Side-chain replacements in a minibinder against a bS18 acetyltransferase

Target, [ribosomal protein bS18]-alanine N-acetyltransferase from Pseudomonadota: MKIRLGLARAAEVPKVAAMARSLVEHGLPHTWDEQRLSRCLANSDYVVLVARDGKRVAGFAVMEFLEHRAHLSLMAVDAAFQGHGVGRALLRWLEETARTAGTFLIHLEVRAGNVDARKFYERVGFIEAGRRRRYYAGGEDAVRMARNIAVA

Starting binder, 91 residues: MEVISDAYRYIMGADFSNPESYEAVIELIEELAGKAVSKKKDKKDEKDEEKEDVLADLKQLLRKFEKKRKEKGPDGVIRFLFIILGFLKQL

Co-folded model of the target and the binder:
Amino acid sequence: MKIRLGLARAAEVPKVAAMARSLVEHGLPHTWDEQRLSRCLANSDYVVLVARDGKRVAGFAVMEFLEHRAHLSLMAVDAAFQGHGVGRALLRWLEETARTAGTFLIHLEVRAGNVDARKFYERVGFIEAGRRRRYYAGGEDAVRMARNIAVA
Amino acid sequence: MEVISDAYRYIMGADFSNPESYEAVIELIEELAGKAVSKKKDKKDEKDEEKEDVLADLKQLLRKFEKKRKEKGPDGVIRFLFIILGFLKQL
Repeated sequence: MKIRLGLARAAEVPKVAAMARSLVEHGLPHTWDEQRLSRCLANSDYVVLVARDGKRVAGFAVMEFLEHRAHLSLMAVDAAFQGHGVGRALLRWLEETARTAGTFLIHLEVRAGNVDARKFYERVGFIEAGRRRRYYAGGEDAVRMARNIAVA
Repeated sequence: MEVISDAYRYIMGADFSNPESYEAVIELIEELAGKAVSKKKDKKDEKDEEKEDVLADLKQLLRKFEKKRKEKGPDGVIRFLFIILGFLKQL
């Protein structure tokens, strides 16, 4: 397994959308469809990063760059590639890019019941910054998490 | 790393109302990308594939840069230039 990071290609959009649906939006409306992802690829304020093993998409992340903050809008790692540091690699790449761009803070939302994701983000330095009640369809809360990246 | 820091300082001091500053920054980005690709460890077929991937990613970023420039003019592009530098820093 050799993981290489790079920007998503238009041809990868169907695979990324399918992963978003199955890994992130399970039990929720599917808002991260191919059309939305294609718009992110074309939008200068977004980076869509892919981790690859050969031609296989092992994982991806979507980050929106705002004026002084960045929003990690979506991140998922294929089940076959979990536990191999792919999520950490994606996030490290995006953090360094955001730091170079003058960003002070990365923030995200995660389903309150997704304990594994919350633990992952805590291990990489995110701190719970709040809770949004009934944020997701079906009434599940979101936990807001943030990381100050002004320090190395 | 030191080359990226010099690029950062150049962009912070540039006057992007001057078209020559755009050309200079694009040349600097292409030079940095060429150096980064040349420094990658020499493994036969893997090196060539990595170079092609990096060049394709850079082309995508440069197309986004030009689109941003046309939409926002000189003052709208500085953050995106630093996103490109962040990308180059990690090659």

Binder helix 3 lies along target Arg4 to Arg9 and reaches the stretch from Leu41 to Tyr46. Helix 4 faces target Asp45, Phe65, Leu66 and the helix bearing Trp93 to Ala101. All structures and outcomes are computed, with each replacement's effect inferred from modelling rather than measured. Each trial alters the template, the best binder so far.

Trial 1. Tyr8Arg, Lys41Met and Ala56Glu alter the starting binder, whose Tyr8 grazes target Thr100 and Ala56 grazes target Arg9, while Lys41 has no lasting partner. Together they are predicted to give a better binder, which becomes the template. Arg8 hydrogen-bonds to the target Thr100 backbone, Glu56 rests against target Arg9, and Met41 remains unengaged. Either new contact could contribute.

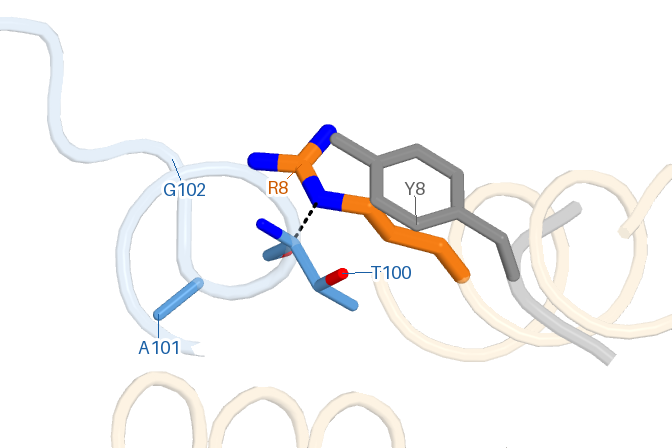
Tyr8Arg near target Thr100, Ala101 and Gly102, with the old side chain gray, the new one orange and target residues blue. Each close-up shows one of several predicted models, with close polar atoms joined by dashes; the discussion ignores those that don't recur across predictions.

Trial 2. Asp45Leu changes a binder loop residue without a regular partner. Leu61Ser and Lys64Arg accompany it; Leu61 touches target Leu7, and Lys64 meets target Ser44 and nearby backbone. The set is flagged for a large predicted affinity loss. The binder can no longer be placed reliably, so removal of hydrophobic cover from target Leu7 is only a possible cause.

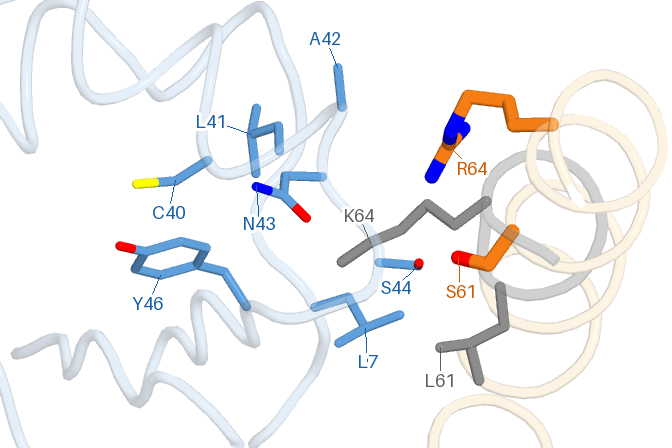
Lys64Arg and Leu61Ser near target Leu7 and Cys40 to Ser44.

Trial 3. Phe82Leu changes the helix 4 residue lying against target Ala101. The variant is predicted to bind more strongly and is carried forward. Leu82 keeps that contact, and binder Arg8 now also leans on target Thr100. A smaller aliphatic side chain may fit this spot better than a ring.

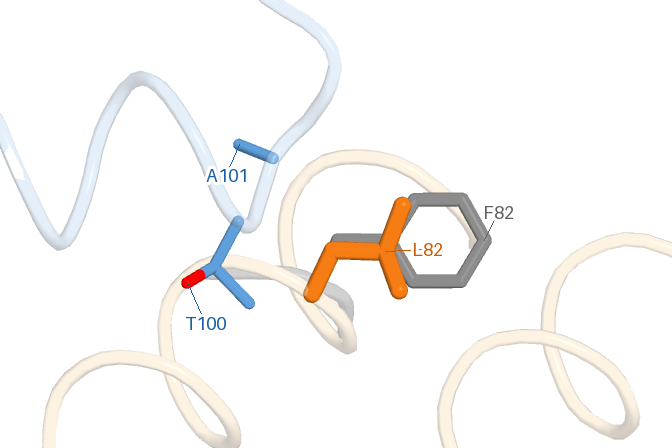
Phe82Leu beside target Thr100 and Ala101.

Trial 4. Lys64Leu, Gly76Arg and Gln90Asn are combined. Lys64 touches target Ser44 and hydrogen-bonds to the Leu41 and Tyr46 backbone, Gly76 is unengaged, and Gln90 meets target Trp93, Glu96 and Thr97. Predicted affinity holds roughly steady, and the template stays. Leu64 lies against target Ala42 and Ser44 without the hydrogen bonds, Arg76 pairs with target Asp45, and Asn90 preserves the glutamine's contacts. Gains and losses may cancel.

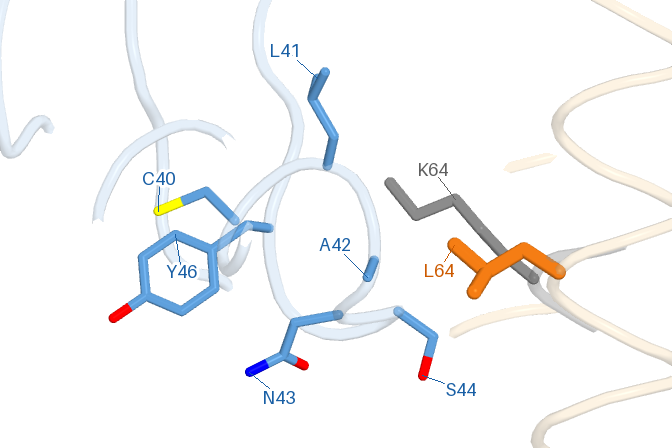
Lys64Leu beside target Leu41, Ala42, Ser44 and Tyr46.

Trial 5. Phe65Leu changes a binder helix 3 residue with no persistent target contact. In the prediction it seems to help binding, and it joins the template. Leu65 also lacks a target partner, so the contacts do not explain the gain.

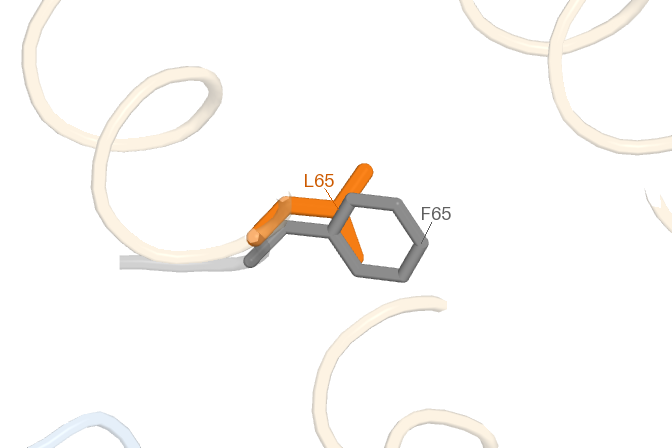
Phe65Leu in the binder, with no target residue near enough to draw.

Trial 6. Glu56Gln, Ile83Ser and Lys89Glu alter residues that respectively touch target Arg9, lie against target Phe65 and Thr97, and form a salt bridge with target Glu96. Against the template, they are predicted to leave a much poorer binder. No dependable binding geometry emerges. Losing a hydrophobic side chain and placing an acid near target Glu96 are both plausible causes.

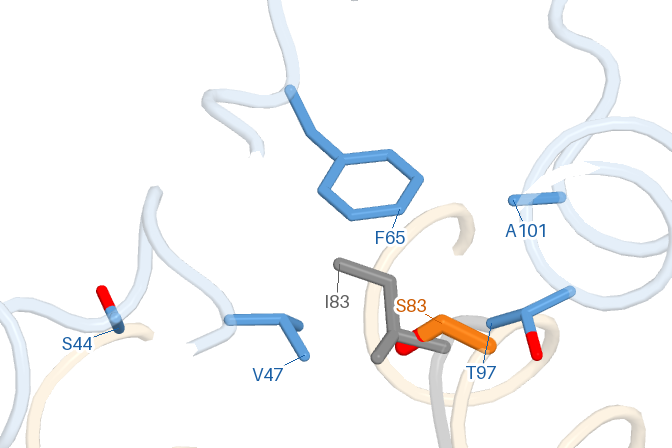
Ile83Ser near target Val47, Phe65, Thr97 and Ala101.

Trial 7. Glu50Asp, Asp57Ile and Leu82Gln are tested. Glu50 pairs with target Lys2 and Arg4, Asp57 bonds to target Arg9 and the Leu7 backbone, and Leu82 touches target Ala101. The flag here is a large predicted drop in affinity. Asp50 only brushes target Arg4, Ile57 touches target Leu7 without either polar bond, and Gln82 stays on target Ala101. Losing the Asp57 carboxylate may matter, though it is not isolated.

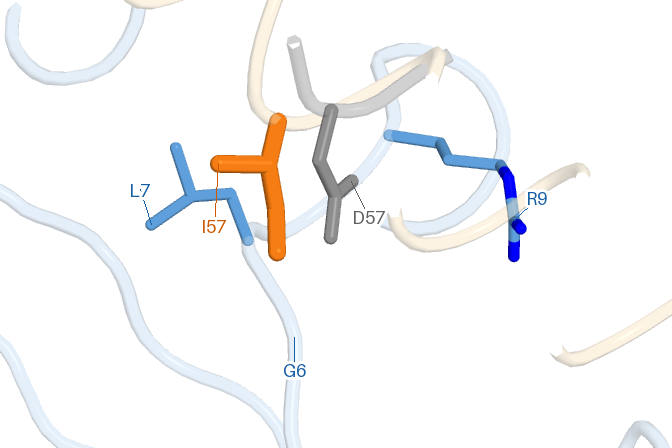
Asp57Ile beside target Gly6, Leu7 and Arg9.

Trial 8. Glu49Asp shortens a residue that skims target Arg4, Gly54 and Lys55. Lys89Arg and Gln90Glu alter the partner of target Glu96 and the amide bonded to target Trp93 and Thr97. This variant is expected to bind less strongly. Asp49 is unengaged, Arg89 trades the salt bridge for a hydrogen bond to target Thr100, and Glu90 loses the amide's bonds. Its charge, close to target Glu96, likely adds repulsion.

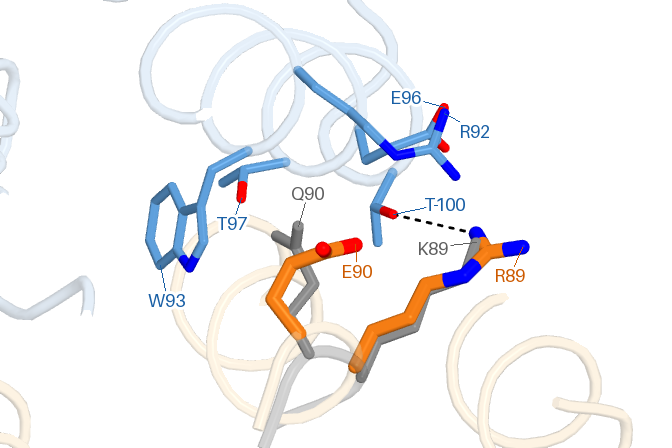
Gln90Glu and Lys89Arg near target Trp93, Glu96, Thr97 and Thr100.

Trial 9. Arg8Tyr, Glu50Val and Lys89Glu remove the arginine bonded to the target Arg99 and Thr100 backbone, the acid paired with target Lys2 and Arg4, and the lysine paired with target Glu96. Under these replacements, computed affinity goes down. Tyr8 just reaches target Thr100, Val50 has no stable partner, and Glu89 hydrogen-bonds to target Thr100. The lost polar interactions may share responsibility.

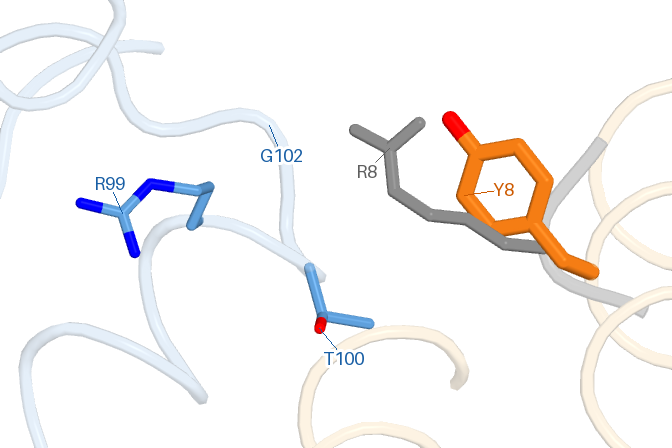
Arg8Tyr near target Arg99, Thr100 and Gly102.

Trial 10. Ile83Lys changes the residue seated against target Phe65 and Thr97. As modelled, it seems to hurt binding. Lys83 still touches target Phe65 and bonds to the Ser44 backbone, but neighbouring binder Arg79 loses its hold on target Asp45 and Phe65. The added charge probably suits this largely nonpolar spot poorly and may displace the arginine.

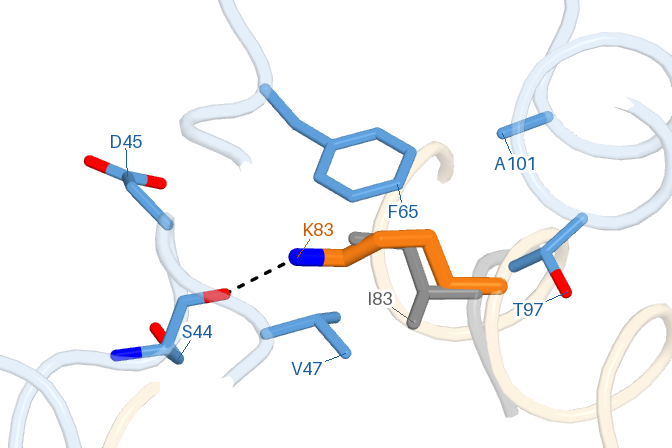
Ile83Lys among target Ser44, Asp45, Val47, Phe65 and Thr97.

Trial 11. Lys64Phe replaces the lysine that touches target Ser44 and donates a hydrogen bond to the Leu41 backbone. It is predicted to give a poorer binder than the template. Phe64 lies against target Ala42 and Ser44 but cannot make that bond. Leucine also lacks it and is tolerated alongside other changes in trial 4, so ring bulk may contribute.

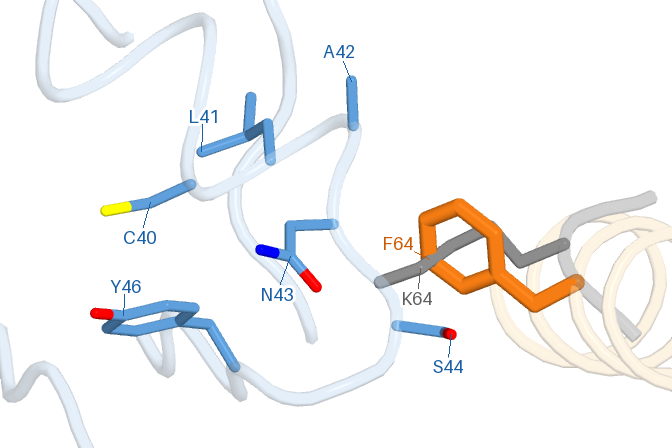
Lys64Phe beside target Leu41, Ala42 and Ser44.

Trial 12. Arg8Gln, Leu82Tyr and Ile83Phe alter the contacts with target Arg99 and Thr100, with Ala101, and with Phe65 and Thr97, respectively. The combination is flagged for a predicted affinity loss. Gln8 retains only the target Thr100 backbone bond, Tyr82 stays on target Ala101, and Phe83 additionally reaches target Val47 and Ala101. Binder Arg79 again loses target Asp45, suggesting that larger side chains here may disturb it.

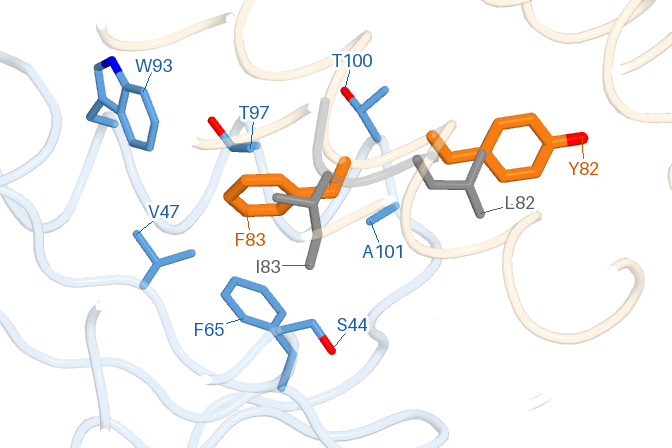
Ile83Phe and Leu82Tyr near target Val47, Phe65, Thr97 and Ala101.

Trial 13. Asp57Asn, Lys64Glu and Leu82Phe change residues contacting target Leu7 and Arg9, Leu41 and Ser44, and Ala101, respectively. The variant is predicted to bind far less strongly. Asn57 keeps target Leu7 but loses the Arg9 salt bridge, Glu64 touches only target Ala42, and Phe82 remains on target Ala101. Both charge changes plausibly add to the cost of undoing trial 3.

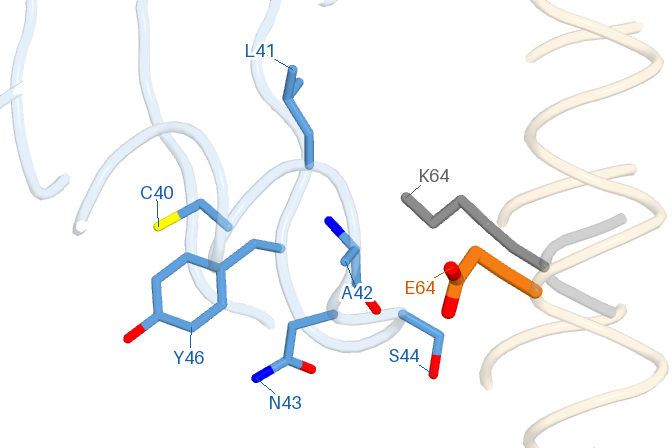
Lys64Glu beside target Cys40 to Ser44 and Tyr46.

Trial 14. Glu50Asp shortens the acid paired with target Lys2 and Arg4, Gly76Arg changes an unengaged loop residue, and Phe80Ala removes a ring resting on target Ser44. Modelled affinity goes up, and all three enter the template. Asp50 keeps the target Arg4 salt bridge, Arg76 finds no lasting partner, and Ala80 scarcely reaches target Ser44. Binder Lys64 loses its target Leu41 hydrogen bond but now lies along Leu41 to Ser44. Removing the ring may allow a closer fit, although no replacement is isolated.

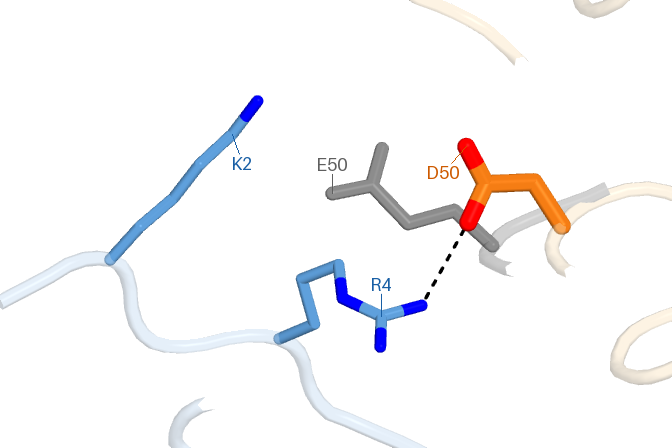
Glu50Asp beside target Lys2 and Arg4.

Trial 15. Lys64Asn, Arg79Asn and Lys89Asn are combined. Lys64 follows target Leu41 to Ser44 and bonds to the Tyr46 backbone, Arg79 engages target Asp45, Phe65 and Leu66, and Lys89 pairs with target Glu96. By prediction, the set seems to hurt binding severely. Asn64 and Asn79 bond to the backbone of target Leu41 and Phe65, respectively, while Asn89 grazes target Thr100. Short neutral amides apparently cannot supply the lost reach and salt bridges.

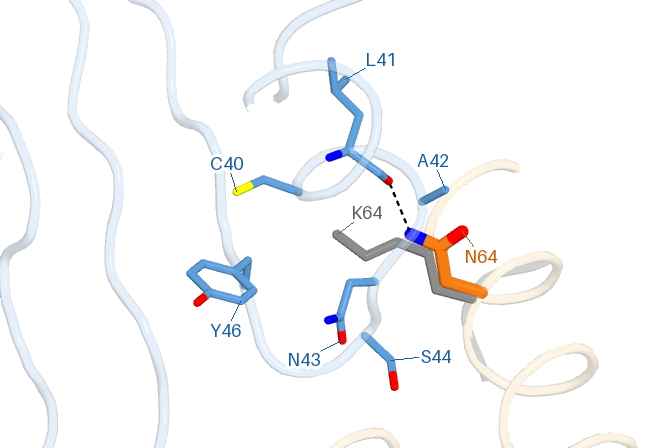
Lys64Asn beside target Leu41 to Ser44 and Tyr46.

Trial 16. Asp53Ser, Gln60Asp and Leu61Met are tested. Asp53 pairs with target Arg9, Gln60 bonds to the target Ala8 backbone, and both Gln60 and Leu61 touch target Leu7. The result is predicted to be a poorer binder. Ser53 hydrogen-bonds to target Arg9 without the salt bridge, Asp60 disengages, and Met61 keeps target Leu7. The losses at 53 and 60 are the likelier causes.

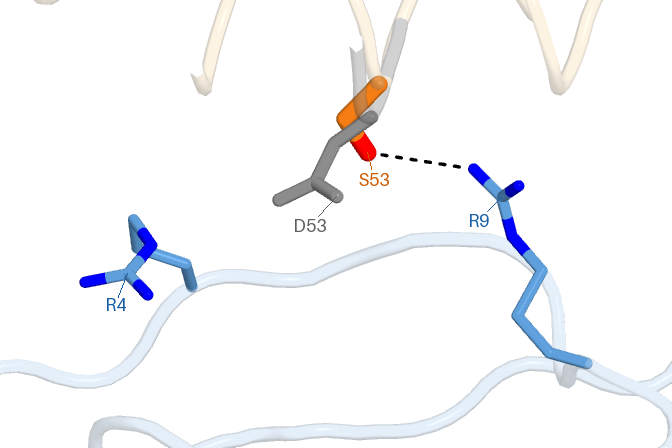
Asp53Ser near target Arg4 and Arg9.

Trial 17. Lys68Glu, Leu82Ser and Lys89Gln change the partners of target Asp45, Ala101 and Glu96, respectively. They are flagged for a large predicted loss of affinity. Glu68 hydrogen-bonds to target Ser44, Ser82 stays against target Ala101, and Gln89 bonds to target Thr100. These contacts probably cannot offset the broken salt bridges and reduced hydrophobic surface.

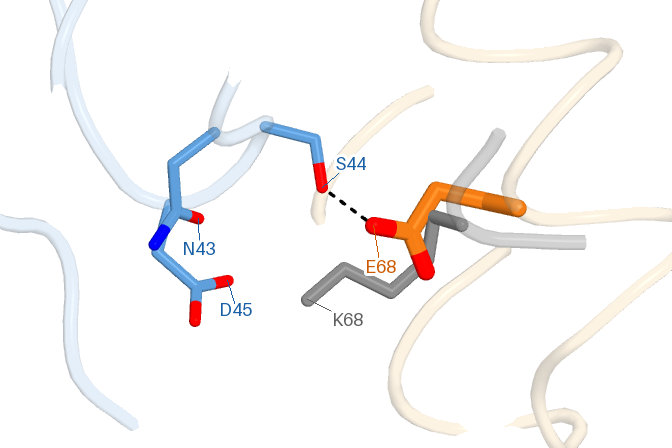
Lys68Glu beside target Asn43, Ser44 and Asp45.

The best design overall comes from trial 14 and carries Tyr8Arg, Lys41Met, Glu50Asp, Ala56Glu, Phe65Leu, Gly76Arg, Phe80Ala and Phe82Leu. It is predicted to bind far better than the starting binder, through a confidently modelled interface.

Final binder: MEVISDARRYIMGADFSNPESYEAVIELIEELAGKAVSKKMDKKDEKDEDKEDVLEDLKQLLRKLEKKRKEKGPDRVIRALLIILGFLKQL

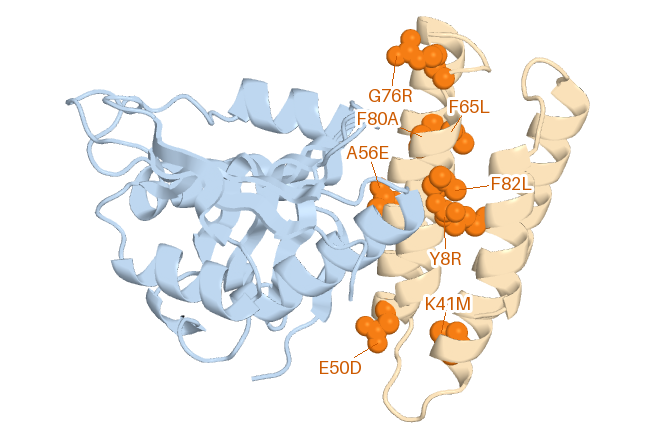
The final complex, with the target pale blue, the binder pale orange and side chains differing from the start as orange spheres.

The predictions favor a binder that matches this target's charges. Acids at binder positions 50, 53 and 57 meet target Arg4 and Arg9, while Lys68 and Arg79 meet target Asp45 and Lys89 meets target Glu96. Hydrogen-bond donors suit exposed target backbone: Arg8 at Thr100, Gln60 at Ala8, Lys64 at Tyr46 and Gln90 at Trp93. Medium-sized aliphatic side chains suit the nonpolar spots, with binder Leu61 on target Leu7, Leu82 on Ala101 and Ile83 on Phe65 and Thr97. Binder Phe87, never varied, covers target Trp93.

Single replacements argue against phenylalanine at binder positions 64, 65 and 82, and against lysine at 83. Less directly, since the evidence comes from combined replacements, the predictions disfavor removing the salt-bridging charges, placing acids at 64, 68, 89 or 90, and putting serine at 61, 82 or 83.